# Designing a helical minibinder for a Bifidobacterium DUF58 protein

The site on this DUF58 domain-containing protein from Bifidobacterium posed a problem of mixed chemistry. Hydrophobic side chains from helices and strands lay beside polar and charged groups, so a binder had to cover oily surface without stranding those groups away from water.

Target sequence: PSSAKADSLMIRQYEATCRTDTSLTLSVDESDYASREEFEMAVSIHASIGVQCLLQYRPLYVHVGKAHTQPHDAMSFLDATSAIVFQQDFTASLVDGTLQHSANASLYVVTVGSKKTLSRITRMARALPQSARCIVLQADIGMTCSIRRCANCTVITIGKLNDLPLMLGVVP

Starting binder sequence: MEELEKEIKEFEKKFEKFMKEFQKELRILRIIMRLLGISDEDIILYEAFYFFTRSSKYVREYLRLMRRYRKEKKKR

The predicted pose of the binder on its target:
Amino acid sequence: PSSAKADSLMIRQYEATCRTDTSLTLSVDESDYASREEFEMAVSIHASIGVQCLLQYRPLYVHVGKAHTQPHDAMSFLDATSAIVFQQDFTASLVDGTLQHSANASLYVVTVGSKKTLSRITRMARALPQSARCIVLQADIGMTCSIRRCANCTVITIGKLNDLPLMLGVVP
Amino acid sequence: MEELEKEIKEFEKKFEKFMKEFQKELRILRIIMRLLGISDEDIILYEAFYFFTRSSKYVREYLRLMRRYRKEKKKR
Repeated sequence: PSSAKADSLMIRQYEATCRTDTSLTLSVDESDYASREEFEMAVSIHASIGVQCLLQYRPLYVHVGKAHTQPHDAMSFLDATSAIVFQQDFTASLVDGTLQHSANASLYVVTVGSKKTLSRITRMARALPQSARCIVLQADIGMTCSIRRCANCTVITIGKLNDLPLMLGVVP
Repeated sequence: MEELEKEIKEFEKKFEKFMKEFQKELRILRIIMRLLGISDEDIILYEAFYFFTRSSKYVREYLRLMRRYRKEKKKR
């Protein structure tokens, strides 16, 4: 079979950064989280994904509570992220703002806590575009990292740092 | 406050250096993932999560420092 790897031009094409629009949402609803520590892990997950997207100069749309932004710089994004606190106003739909401000994104990543029930995750997942790649990250301190399907989304449970790369090698 | 600002600046320099060096590692991984036929959306996720596992201490410390800075600034 012909090998694209034997052509140095083809190798450079494989090195090119991805230019996919990403919508990144973090739940700040206190009732989604078992603890402050779990929320801080969720914030860290959210921040790390956003920073990496920005370091690759990818378009990034960020949704945190009622704030909807398009940051362009990793350090300014981290500064804004350091101001995130729990919000008591959890009647707003987690993804309504996401859809209003980034409806054409190819990738949707939504970070929530361990207390968000399967039925609420399912309802949220069904509201996200069926044509896009949709990932729900559920922070759940101490749990073994796992992957499951929920409607049209992949739900990844994250309990600690070292589980993520191995699980992503098999994400369907 | 002045000592905290210095600490933040020094940390920012270390973190920016780490972020830049880590992007070099990702170029090889990106080549491999594309050869395996992995979609751009999944590549973005894999890169971000791999970054998270390597950067989490830096990100957590930076967020902690910035929260302290905001608190100290509010006292004024």

The 76-residue binder met the site with two helices, mainly the second. All structures and binding effects here were computed, and only experiments could confirm them. Each mutant was compared with the parent sequence, the best design at that point. Residues belong to the binder unless marked as the target's.

1. F15L, in the first helix, made predicted binding stronger. Phenylalanine had rested against target L78, whereas the smaller leucine met target M75, perhaps an easier fit. Farther away, R67 gained a hydrogen bond to the backbone of target I84. The edit was carried forward.

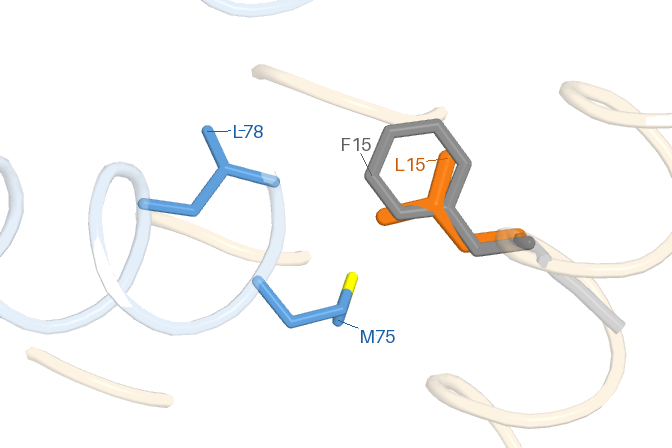
F15L near target M75 and L78, with the old side chain gray, the new one orange and target residues blue. Here and below, any dashes link polar atoms that lie close in one sampled model; a bond that most other predictions lack is treated as absent in the text.

2. With E12R+E41L+F49M, predicted affinity was higher. R12 stayed against target M75, and its reversed charge allowed a salt bridge to target D79. In the second helix, L41 kept target S106 but left target R133, while flexible M49 exchanged target I156 for target I158 and M167. No single edit could be credited, and all three entered the parent sequence.

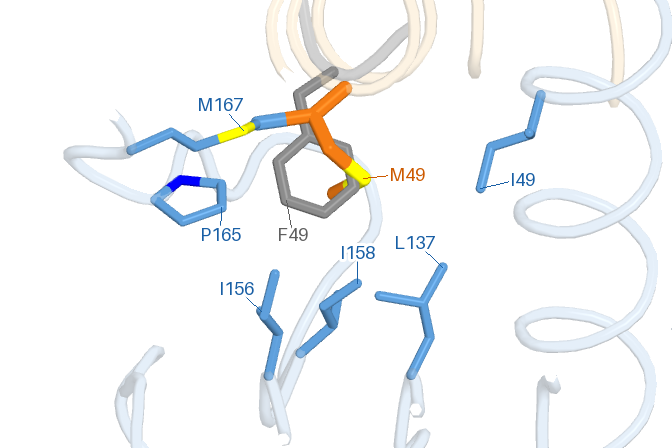
F49M with target L137, I156, I158, P165 and M167.

3. M49K gave far weaker predicted binding. Methionine had lain among target L137, I158, P165 and M167; lysine touched only target G169, and the binder shifted. That hydrophobic patch probably could not accommodate a charge. M49 was retained.

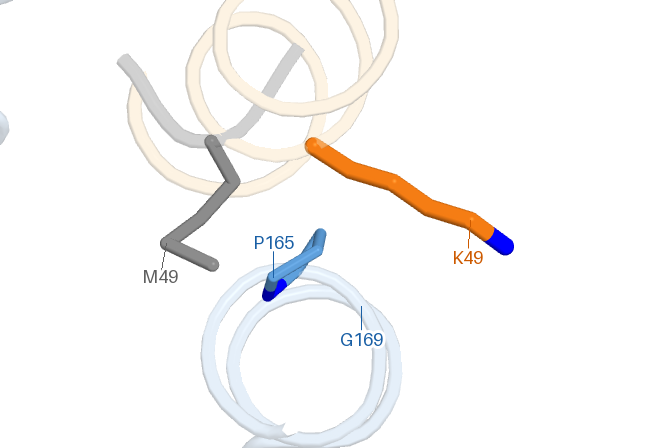
M49K near target P165 and G169, with the old binder superimposed on the new pose.

4. Q23N was expected to hurt badly. From the first helix, glutamine had hydrogen-bonded to target Q52 and Q56 while leaning on target L55. Asparagine, one methylene shorter, kept only the bond to target Q56, suggesting that the amide's reach mattered. The edit was dropped.

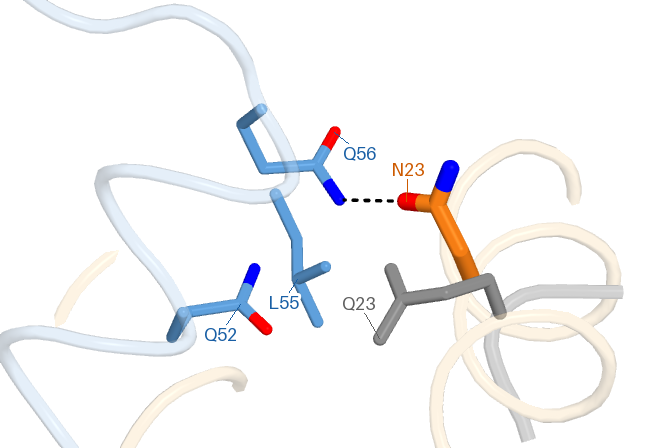
Q23N beside target Q52, L55 and Q56.

5. Predicted affinity was lower for Q23R+R60K, which was set aside. Arginine gave up target Q52 and Q56, bonding instead to target Y57 and the backbone of target L55. K60 preserved the contact with target L161, making position 23 the likelier cause, though this was not isolated.

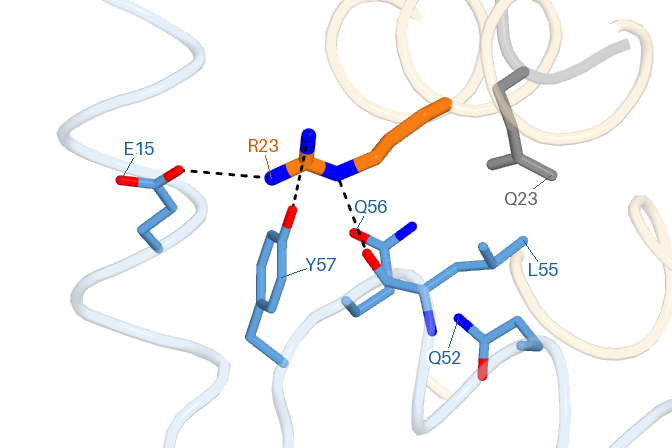
Q23R with target Q52, L55, Q56 and Y57.

6. F52L+T53E, midway along the second helix, was expected to help. Leucine kept target I45, S48 and L161 and traded target I158 for target I49 and L164, so its branched shape may have suited this hydrophobic surface. E53 retained only target L164 from threonine's contacts, and S55 gained a hydrogen bond to target S48. Both edits joined the parent sequence, their shares unresolved.

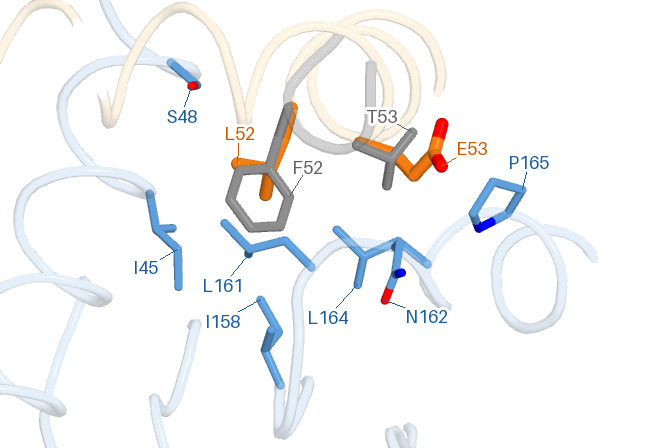
F52L+T53E among target I45, S48, I158, L161 and L164.

7. I44E weakened predicted binding. Isoleucine had packed against target loop residues T20 and R58, which glutamate hardly reached. Despite nearby arginines, no salt bridge formed to replace that packing, and Q23 lost its bonds to target Q52 and Q56. I44 stayed.

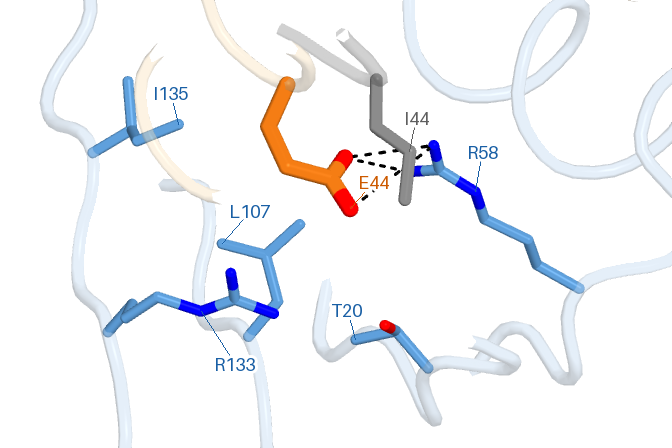
I44E near target T20, R58, L107 and R133.

8. For I44E+A48R+R67K, predicted affinity was much lower. E44 now paired with target R58, but R48 brought a like charge near that same residue. K67 kept the salt bridge to target E40 while losing arginine's hydrogen bonds to the backbone of target S82 and I84. Q23 also lost its glutamine partners. Any of these changes could have contributed, and none was kept.

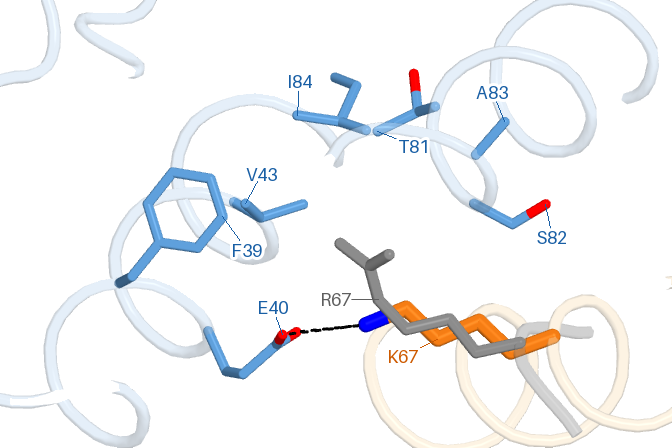
R67K beside target E40, S82 and I84.

9. M19L made predicted binding far weaker and was discarded. Leucine kept methionine's contact with target L55 and added target V51, so the local contacts did not explain the loss. One helical turn away, however, Q23 let go of target Q52 and Q56. The branched side chain may have disturbed how the first helix sat.

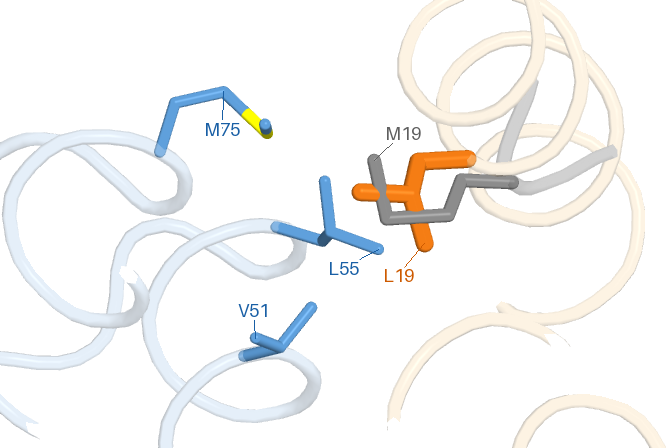
M19L with target V51, L55 and M75.

10. L41Q+D42T, near the start of the second helix, lowered predicted affinity. Glutamine replaced packing against target T20 and S106 with a hydrogen bond to the latter's backbone. Threonine reduced the salt bridge with target R133 to a hydrogen bond. The new bonds apparently did not repay those losses, and the parent sequence stood.

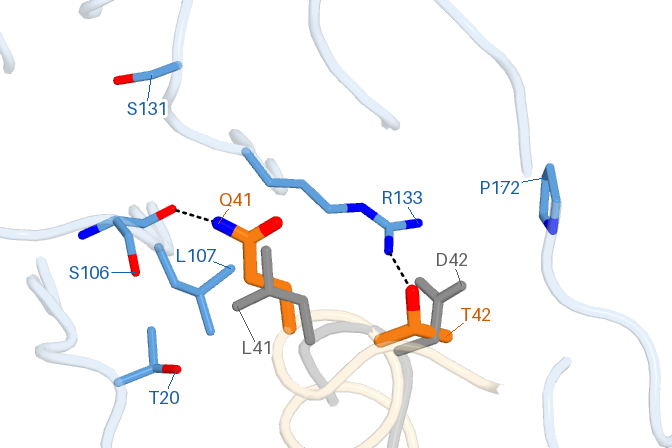
L41Q+D42T near target T20, S106 and R133.

11. Predicted binding was much weaker with M19L+L45I+A48R. I45 added target T154 to its contact with target I135, and R48 hydrogen-bonded to target Q52, but Q23 again lost both glutamine partners. Given its effect alone, M19L could have accounted for the result. The mutant was dropped.

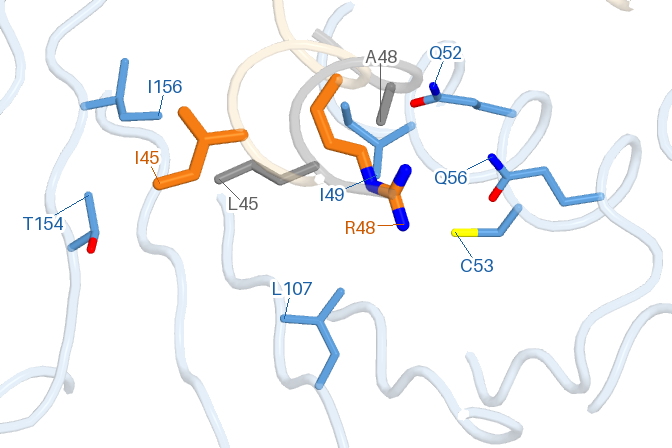
L45I+A48R with target I49, Q52 and T154.

12. M19L+F22Q+A48R was expected to hurt greatly and was not adopted. Position 22 made no lasting contact with the target as either residue. L19 still touched target L55, while R48 approached the positive charge of target R58. As in the other M19L mutants, Q23 parted from target Q52 and Q56.

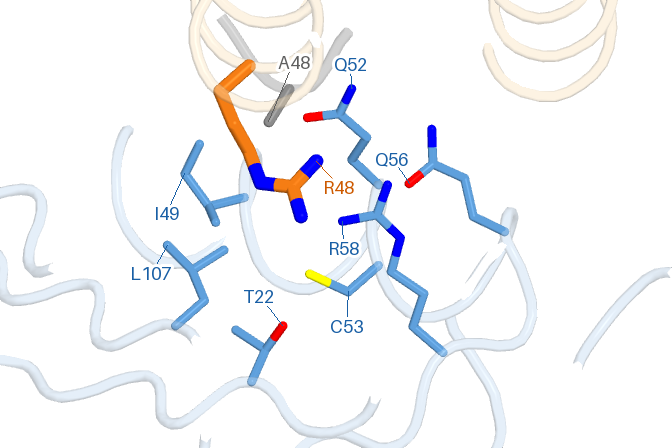
A48R near target I49, Q52 and R58.

13. E16L+A48L+M66I had lower predicted affinity. L16 stayed on target M75, L48 reached target I135 in addition to target I49, and I66 lost methionine's contact with target D79. Q23 and R30 both lost hydrogen bonds to target Q56. Added hydrophobicity seemingly failed to compensate, so the parent sequence remained.

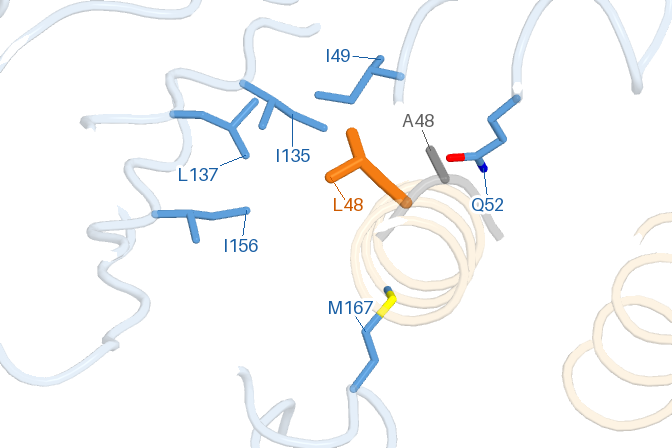
A48L among target I49, Q52 and I135.

14. S56V+M66K left predicted binding weaker. Valine added target S44 to serine's contact with target L161, and lysine formed a salt bridge with target D79. These local gains did not explain the outcome, although the distant loss of Q23's bonds to target Q52 and Q56 might have. Neither edit was kept.

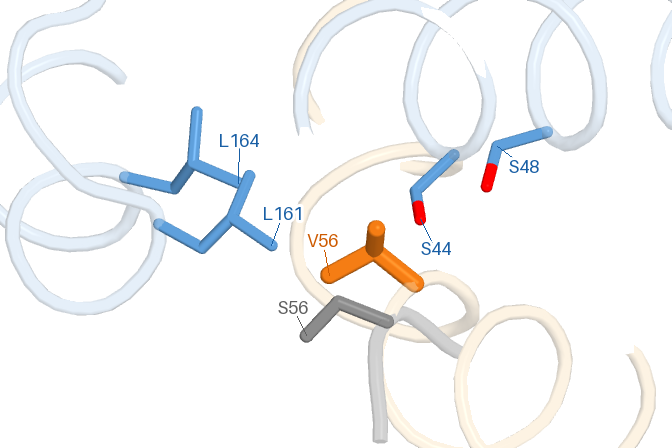
S56V beside target S44 and L161.

15. A48R+M49K was expected to hurt. Lysine abandoned target L137, I156 and L164 for target P165, and the binder moved, with R48 bonding to the backbone of target L168 and V171. As with M49K alone, the hydrophobic patch appeared to exclude a charge. The pair was discarded.

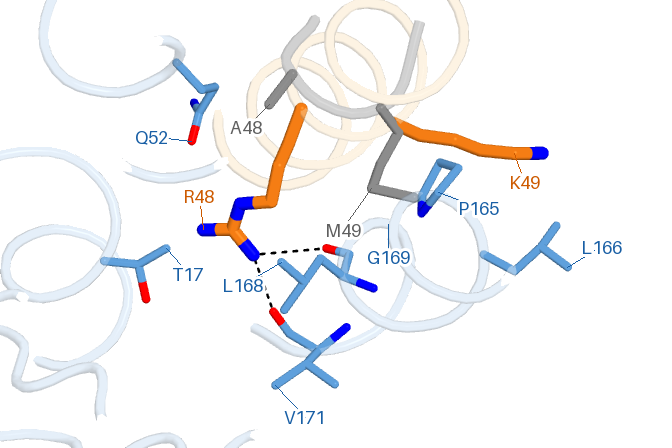
A48R+M49K near target P165, L168 and V171, with the old binder overlaid on the new pose.

16. With E47D+A48V+E53W, predicted affinity was lower. The shorter aspartate lost glutamate's salt bridge to target R58. V48 stayed against target I49 and W53 added target P165, but D42 lost its pairing with target R133, and Q23 its glutamine partners. The polar losses plausibly outweighed the extra packing, and the edits were dropped.

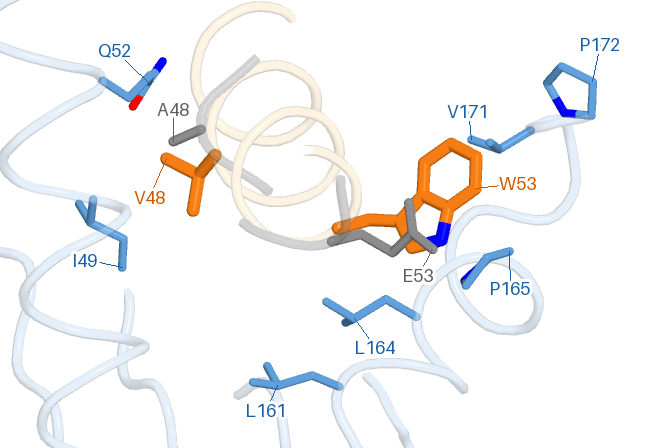
A48V+E53W with target I49, L164 and P165.

17. L45I+A48R left predicted binding essentially unchanged, so the parent sequence was kept. I45 added target L107. R48 hydrogen-bonded to target T22 and lay against target I49, Q52 and C53, though close to target R58. Q23 lost its bond to target Q56 but kept the one to target Q52. Gains and losses may have cancelled, and arginine at position 48 was evidently tolerable in this context.

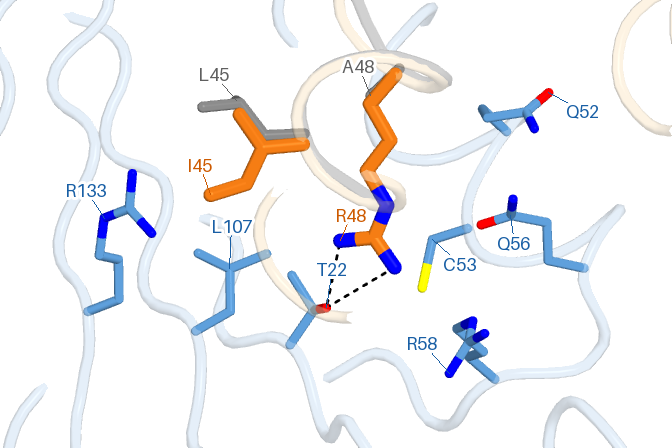
L45I+A48R near target T22, Q52, C53, R58 and L107.

The best design overall was mutant 6, which carried F15L+E12R+E41L+F49M+F52L+T53E. Its predicted binding was far stronger than that of the start, and its interface was modelled with confidence.

Final binder sequence: MEELEKEIKEFRKKLEKFMKEFQKELRILRIIMRLLGISDLDIILYEAMYFLERSSKYVREYLRLMRRYRKEKKKR

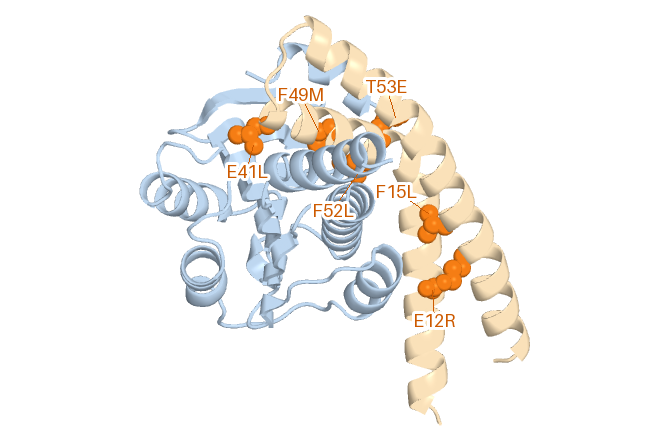
The final complex, with the target pale blue, the binder pale orange and side chains that differ from the start as orange spheres.

The predictions favored a hydrophobic center on the second helix: methionine at 49 against target L137, I156 and L164, leucine at 52 against target I45, I49 and L161, and isoleucine at 44 against target T20 and R58. On the first helix, they preferred leucine at 15 beside target M75, methionine at 19 on target L55, and glutamine at 23 reaching target Q52 and Q56. Loss of the bond to target Q52 accompanied most setbacks, even after distant edits, although that did not prove it the cause.

Around this center, the favored design paired R12, D42, E47 and R67 with target D79, R133, R58 and E40, respectively; these positions were changed only in combinations. The predictions argued against lysine at 49, glutamate at 44, leucine at 19 and replacing glutamine at 23, and they generally disfavored extra local contacts that came at the expense of established hydrogen bonds and salt bridges.